# Shaping a nanobody against FliW

The target was FliW, a flagellar assembly factor from Sulfurimonas denitrificans. All structures and binding outcomes described here were predicted by computation, and none came from an experiment.

Target sequence: MKFDVCVPILGFENVKEVTLEKIDDAFMRMESSNDEHISFTLINPFALREYDFEIPDATQKLLEIDEKSNILILNIAIIQTPVEDTVVNFIGPMIFNTDNNKAAQLVLSESTKYGVAEKISLYLKK

Starting nanobody: QWQLVESGGGLVQAGGSLRLSCTASGFTFESHIMGWYRQTAGNEREWVALILNERIINYADSVKGRFTISRDNAKNTVYLQMNSLKPEDTAVYYCTAREIEVPRRGGYKYWGQGTPVTVSS

Residues are numbered sequentially along each chain, not by an antibody scheme.

The site included a helical stretch of FliW carrying F46, A47 and L48, flanked by loops rich in charged residues. The starting nanobody, which served as the first working design, met this stretch with all three of its binding loops. CDR2 also reached target D24, D25, Y123 and K125, while CDR3 extended to target Q60, I65 and E67.

## 1. Positions 101, 102 and 103

The first candidate made three CDR3 swaps: E to W at position 101, V to E at 102 and P to V at 103. E101 had grazed target I71 and L72, V102 had grazed target N70 and I71, and P103 had no consistent partner.

Predicted binding was probably reduced, so the swaps were set aside. In a shifted pose, W101 covered a patch including target A26, M28 and L74, and V103 formed a backbone hydrogen bond with target I71. However, binder R55 lost its bonds to target D24 and Y123, which may have offset those gains.

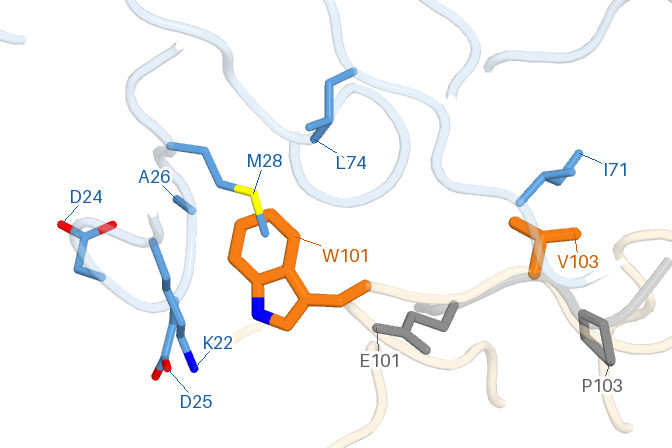
E to W at 101 and P to V at 103 near target M28, I71 and L74, with old side chains gray, new ones orange and target residues blue. Here and below, any dashes link polar atoms that lie close in one sampled model; only those that persist from model to model count as bonds in the text.

## 2. Positions 101 and 102

Next, E to W at position 101 was paired with V to D at 102, replacing two residues in marginal contact around target I71.

Predicted affinity fell sharply. No reliable complex emerged, so contacts could not explain the loss, and the starting design remained in place.

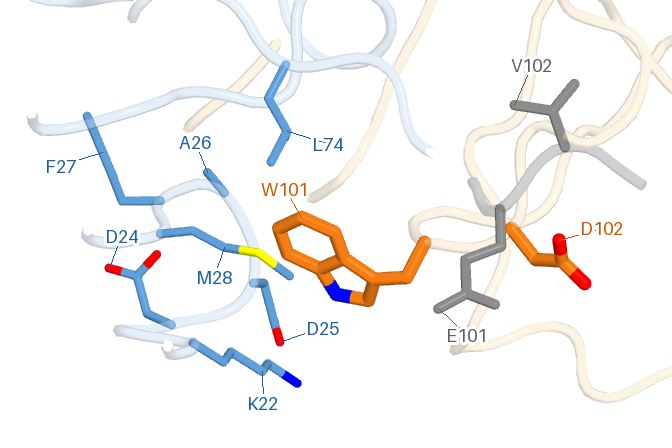
E to W at 101 and V to D at 102, with target K22, D25 and M28.

## 3. Positions 50, 55 and 58

CDR2 received L to F at position 50, R to E at 55 and N to Y at 58. L50 had rested on target A47 and R49, R55 had formed salt bridges with target D24 and D25, and N58 had hydrogen-bonded to the target backbone at A47 and S121.

The candidate was predicted to bind far worse and was dropped. Its placement was uncertain. Reversing a charge beside two aspartates plausibly caused repulsion, although either new ring might also have interfered.

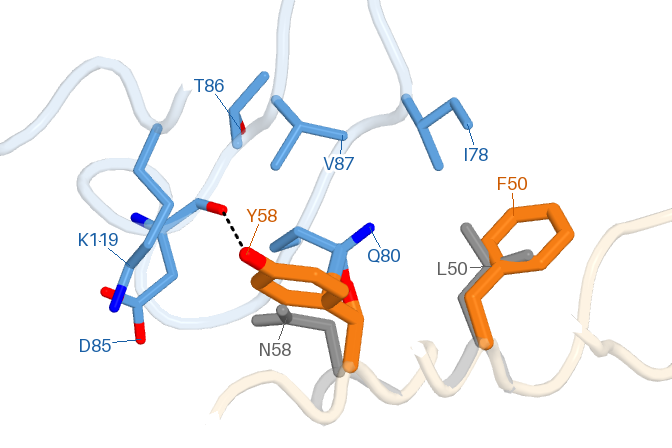
N to Y at 58 and L to F at 50, with the old binder laid onto the new pose near target I78, D85 and K119.

## 4. Positions 50 and 98

This candidate combined L to I at position 50 with R to M at 98 in CDR3. The leucine had touched target A47 and R49, and the arginine had lain against target F46.

The pair was predicted to be severely damaging and was not kept. No dependable pose was found. Isoleucine branches closer to the backbone and methionine lacks arginine's flat, charged tip, so either could have spoiled the fit against the helix.

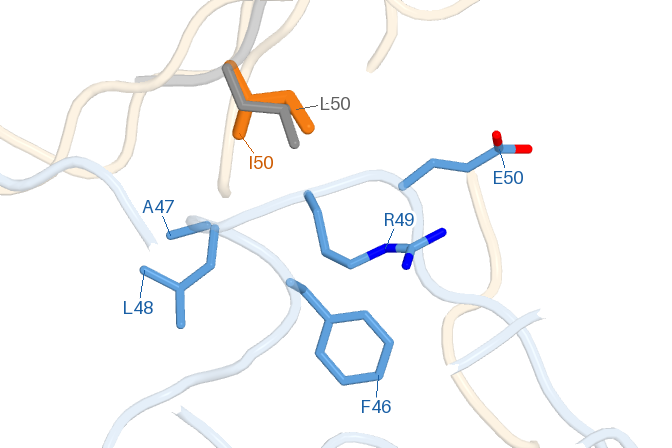
L to I at 50, beside target F46, A47 and R49.

## 5. Positions 101 and 103

Here E to W at position 101 came with P to V at 103. The glutamate had only brushed target I71 and L72, and the proline had made no lasting contact.

Predicted binding was reduced, and the working design stood. Unlike candidate 1, which also carried E102, this one could not be placed reliably, leaving the structural cause unclear.

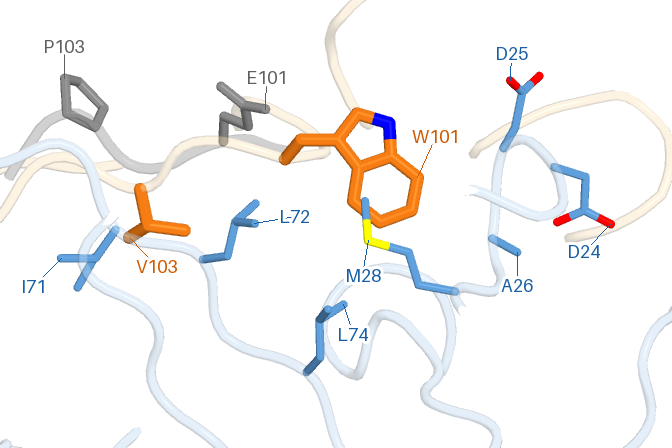
E to W at 101 and P to V at 103, with target M28, I71 and L72.

## 6. Positions 102 and 103

The swaps were V to E at position 102 and P to Q at 103. Of the old residues, only the valine had touched FliW, lightly, at N70 and I71.

Predicted binding was essentially unchanged, and the candidate was not adopted. E102 settled against target I71 and formed a backbone hydrogen bond with it, while CDR2 gained some contacts and lost others. These changes may have cancelled out.

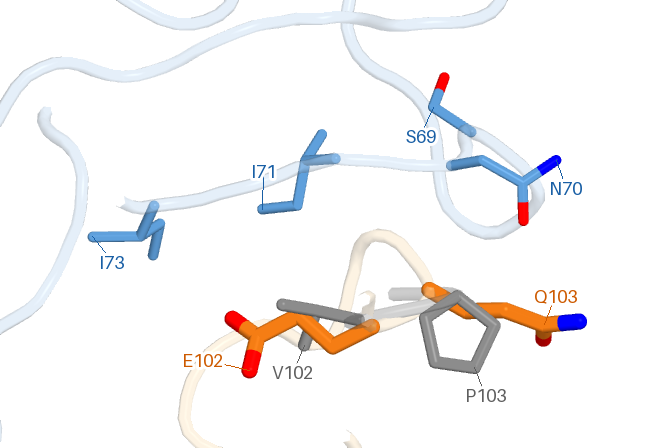
V to E at 102 and P to Q at 103, near target S69, N70 and I71.

## 7. Positions 57 and 101

Two aromatic residues entered through I to Y at position 57 in CDR2 and E to F at 101. I57 had leaned on target Y123, while E101 had skimmed target I71 and L72.

Predicted affinity fell, and neither swap was retained. The modelled complex was too uncertain to show which ring was responsible.

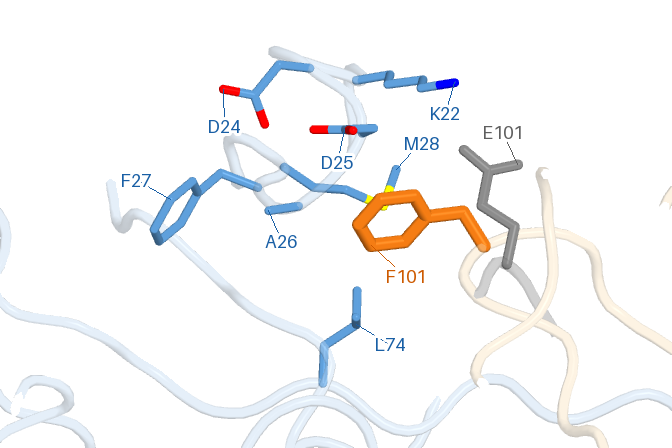
E to F at 101, with the old binder laid onto the new pose near target A26, M28 and L74.

## 8. Positions 56, 101 and 103

This candidate joined I to F at position 56 in CDR2 with E to W at 101 and P to V at 103. I56 had contacted target A26, I43 and A47, whereas E101 and P103 had made little or no contact.

It was predicted to bind far better and became the working design. The pose shifted, seating F56 among target A26, F27, L48 and L124. W101 spread over target K22, D25, A26, M28, N44, L72 and L74, and V103 bonded backbone to backbone with target I71.

Candidate 5 had differed only in lacking F56, so the phenylalanine made the difference in this background. Its larger nonpolar surface probably steadied a pose in which the CDR3 contacts could pay off. Its effect without the other two swaps was not tested.

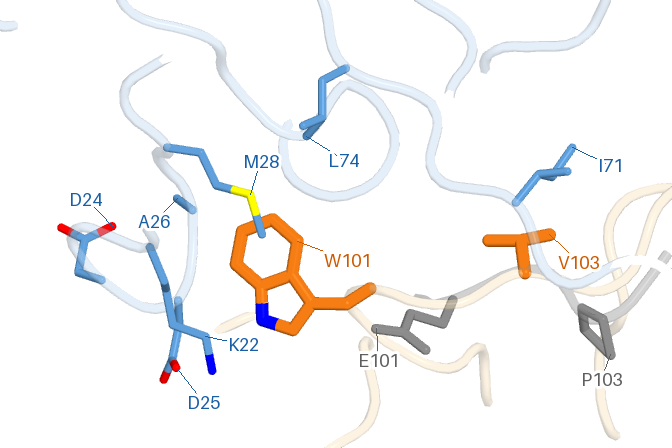
E to W at 101 and P to V at 103, with target K22, M28, I71 and L74.

## 9. Positions 58 and 100

The new working design received N to Y at position 58 and I to L at 100 in CDR3. N58 had been bonded to the backbone of target L48 and had touched target Y123. The backbone of I100 had bonded to target N44.

Predicted binding was greatly reduced, with no trustworthy pose, and both swaps were discarded. Tyrosine was perhaps too long to reproduce asparagine's hydrogen bond, though the leucine could have contributed.

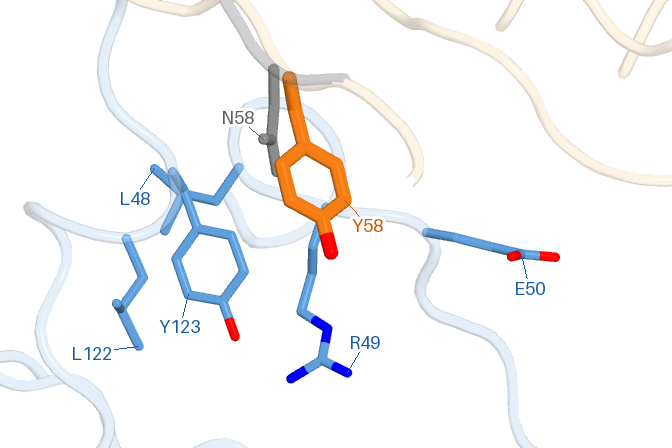
N to Y at 58, near target L48, R49 and Y123.

## 10. Positions 102 and 105

CDR3 was altered by V to E at position 102 and R to V at 105. V102 had rested on target N70. R105 had lain along target I65, D66 and E67, with hydrogen bonds to target Q60 and the S69 backbone.

Predicted affinity rose, and both swaps were carried forward. E102 kept the N70 contact and added a hydrogen bond to target T98, despite the like charge of nearby target D99. V105 preserved the backbone bond and nestled against target E67, S69 and I71. The new polar bond, the compact nonpolar contact or both could explain the gain.

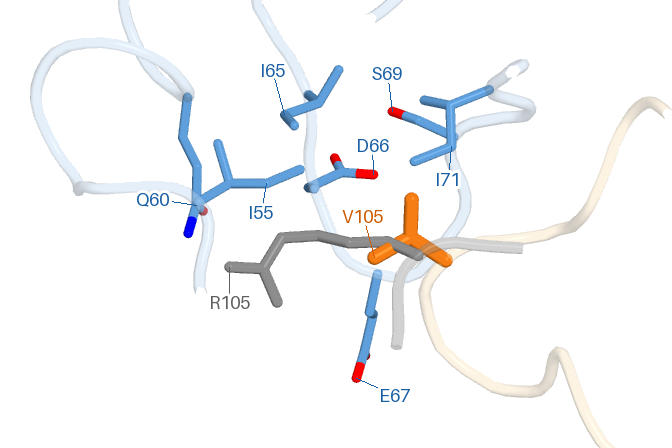
R to V at 105, with target Q60, E67, S69 and I71.

## 11. Positions 58 and 101

N to I at position 58 was tried with W to H at 101. The asparagine had bonded to the target backbone at L48, and the tryptophan had covered the patch around target M28, L72 and L74.

A steep fall in predicted affinity ruled the candidate out, and its pose was unresolved. Isoleucine cannot make a side-chain hydrogen bond, and histidine offers a smaller, more polar ring, so both attachments may have weakened.

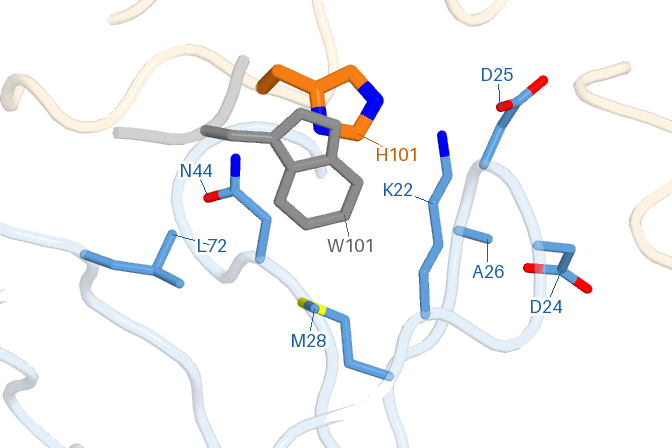
W to H at 101, near target K22, M28 and L72.

## 12. Positions 55 and 104

Two arginines were exchanged, by R to H at position 55 and R to L at 104 in CDR3. By then R55 only grazed target L124 and K125, while R104 lay against target K68.

Predicted binding was much reduced, so both arginines stayed. H55 reached target K126, and L104 merely brushed target E67 and S69. Binder F56 lost target A47 and L124, and binder W101 lost target L72, although other contacts appeared. Disturbing those rings, or removing positive charge near acidic loops, may have been the cost.

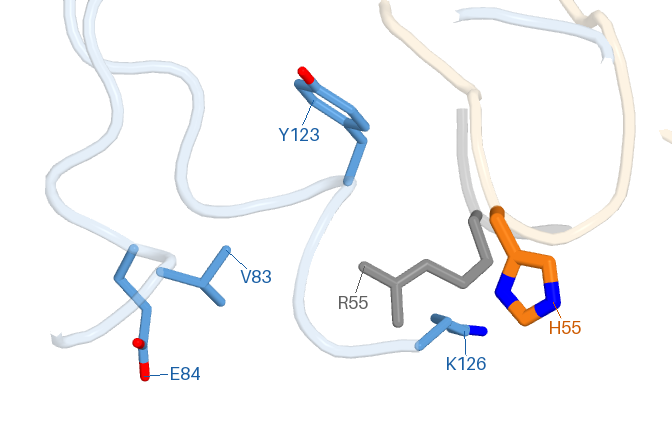
R to H at 55, with target E84, Y123 and K126.

## 13. Positions 33, 50 and 104

Each loop took one swap: I to W at position 33 in CDR1, L to V at 50 and R to E at 104. I33 had sat on target F46 and A47, L50 on target A47 and R49, and R104 on target K68.

The combination was predicted to be highly damaging and was abandoned. Without a credible pose, crowding by tryptophan, a gap left by valine and the reversed charge all remained possible causes.

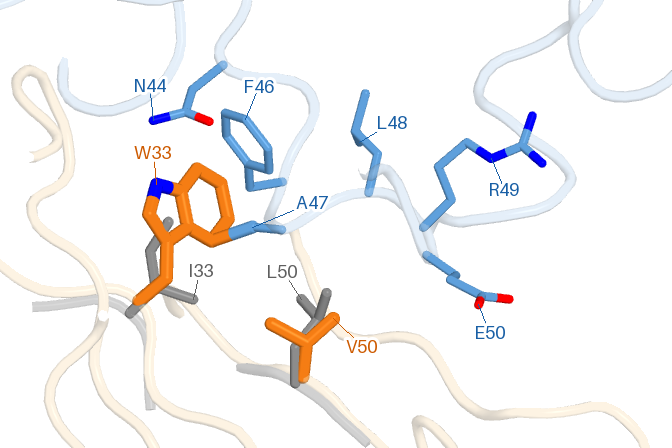
L to V at 50 and I to W at 33, beside target F46, A47 and R49.

## 14. Positions 52 and 56

Within CDR2, L to N at position 52 accompanied F to M at 56. L52 had touched target D25 and A47, and F56 had contacted target A26, A47, L48 and L124.

This nanobody was predicted to bind much worse and was not pursued. It had no well-defined position on FliW. A polar amide and a flexible chain probably substituted poorly for the nonpolar surface of leucine and phenylalanine.

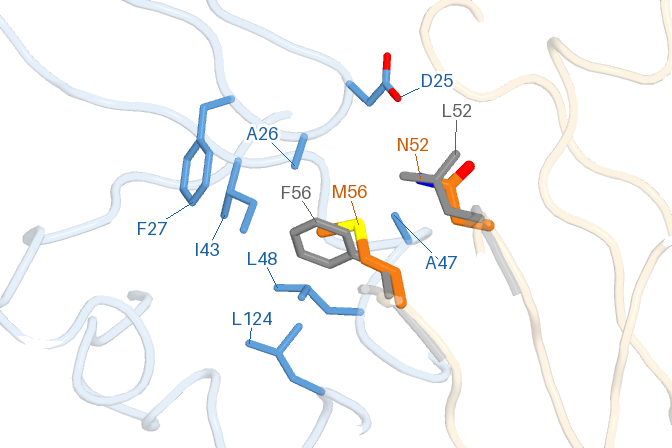
F to M at 56 and L to N at 52, with target A26, A47, L48 and L124.

## 15. Positions 52 and 98

The next swaps were L to Y at position 52 and R to Y at 98. The leucine had met target D25 and A47, and the arginine target F46.

Predicted affinity fell a long way, leaving the working design as it was. Y52 hydrogen-bonded to the backbone of target D25, and Y98 still touched F46. Yet binder W101 lost target L72 and L74, and binder E102 no longer rested on target T98. The new local contacts seemed to come at the expense of CDR3's fit.

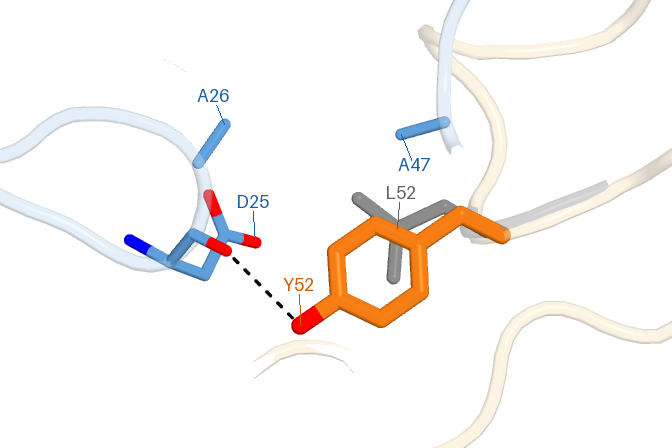
L to Y at 52, near target D25, A26 and A47.

## 16. Positions 30 and 99

This candidate carried E to S at position 30 in CDR1 and E to K at 99 in CDR3. Neither glutamate had been in regular contact with FliW.

Predicted binding was improved, and both swaps entered the working design. Contacts did not explain this, since neither new residue engaged the target and binder F56 lost its contact with target A47. A less negative nanobody may have suited the site's acidic loops, or its own loops may have been better organized.

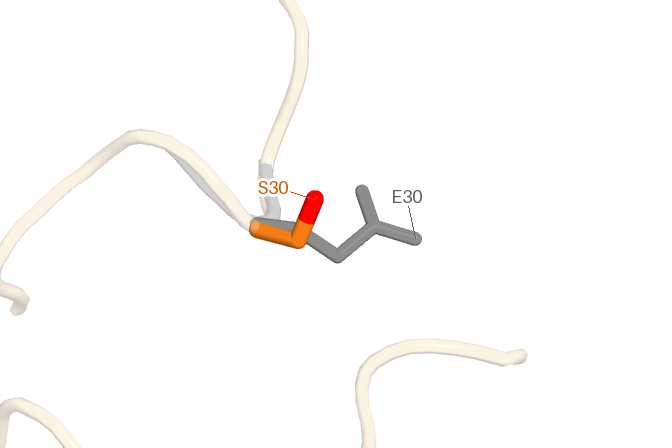
E to S at 30, with no target residue close enough to be drawn.

## 17. Positions 55, 98 and 102

Three swaps came together: R to Y at position 55, R to M at 98 and E to D at 102. R55 had lightly touched target D24, L124 and K125, R98 had lain on target F46, and E102 had hydrogen-bonded to target T98.

They were predicted to be very damaging and were left out. The binding geometry was uncertain. Two positive charges had gone, and the shorter aspartate may not have reached T98, but these effects could not be separated.

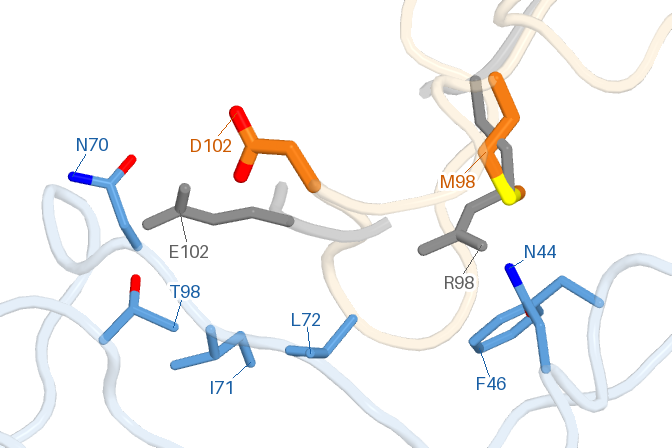
E to D at 102 and R to M at 98, with target F46, N70 and T98.

## 18. Positions 56 and 101

F to M at position 56 was combined with W to L at 101. F56 had contacted target A26, L48 and L124, and W101 had spanned target K22, D25, A26, M28, L72 and L74.

Predicted binding was sharply reduced, no convincing pose was found, and the swaps were rejected. Both replacements were nonpolar, which suggested that ring size and shape mattered at one or both positions.

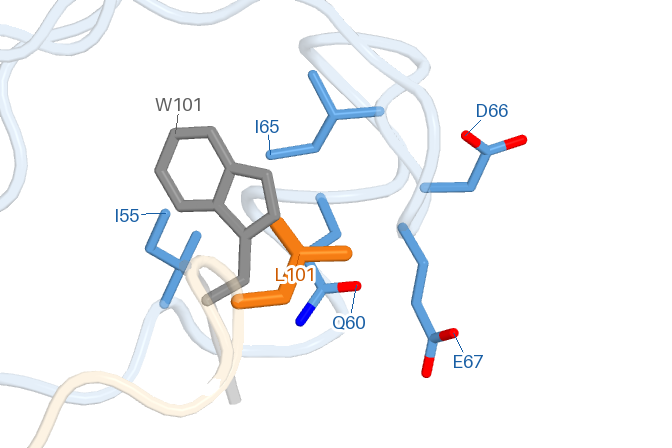
W to L at 101, with the old binder laid onto the new pose near target Q60, I65 and E67.

## What FliW wanted from a binder

The best design was candidate 16, which was predicted to bind far better than the start, with a confidently modelled interface. It carried S30, F56, K99, W101, E102, V103 and V105.

Final sequence: QWQLVESGGGLVQAGGSLRLSCTASGFTFSSHIMGWYRQTAGNEREWVALILNERFINYADSVKGRFTISRDNAKNTVYLQMNSLKPEDTAVYYCTARKIWEVRVGGYKYWGQGTPVTVSS

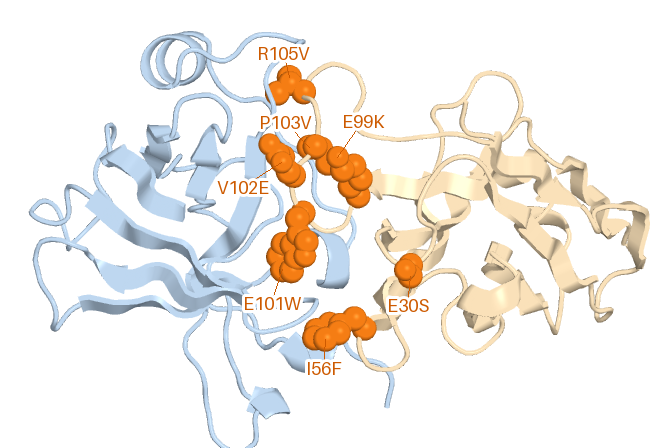
The whole final complex, with the target pale blue, the binder pale orange and side chains that differ from the start as orange spheres.

The predictions favored two aromatic residues working together: binder F56 against target A26, L48 and L124, and binder W101 across the target patch around M28, L72 and L74. No candidate with W101 improved predicted binding without F56.

Around the target helix at F46 to L48, they favored keeping the binder's medium-sized aliphatic I33, L50 and L52, its long R98, and the small amide of N58 for a hydrogen bond to the target backbone. In the favored CDR3, backbone bonds ran from I100, V103, V105 and G106 to target N44, I71, S69 and E67, respectively, while the glutamate at binder position 102 reached target T98. Replacing the two non-contacting glutamates at binder positions 30 and 99 was also predicted to be advantageous.

The predictions disfavored candidates that shrank the two aromatic residues, put bulky rings at binder positions 33, 50, 52 or 58, or replaced binder R55, R98 or R104. Because those swaps always came with others, each warning applies most firmly to the combinations tried.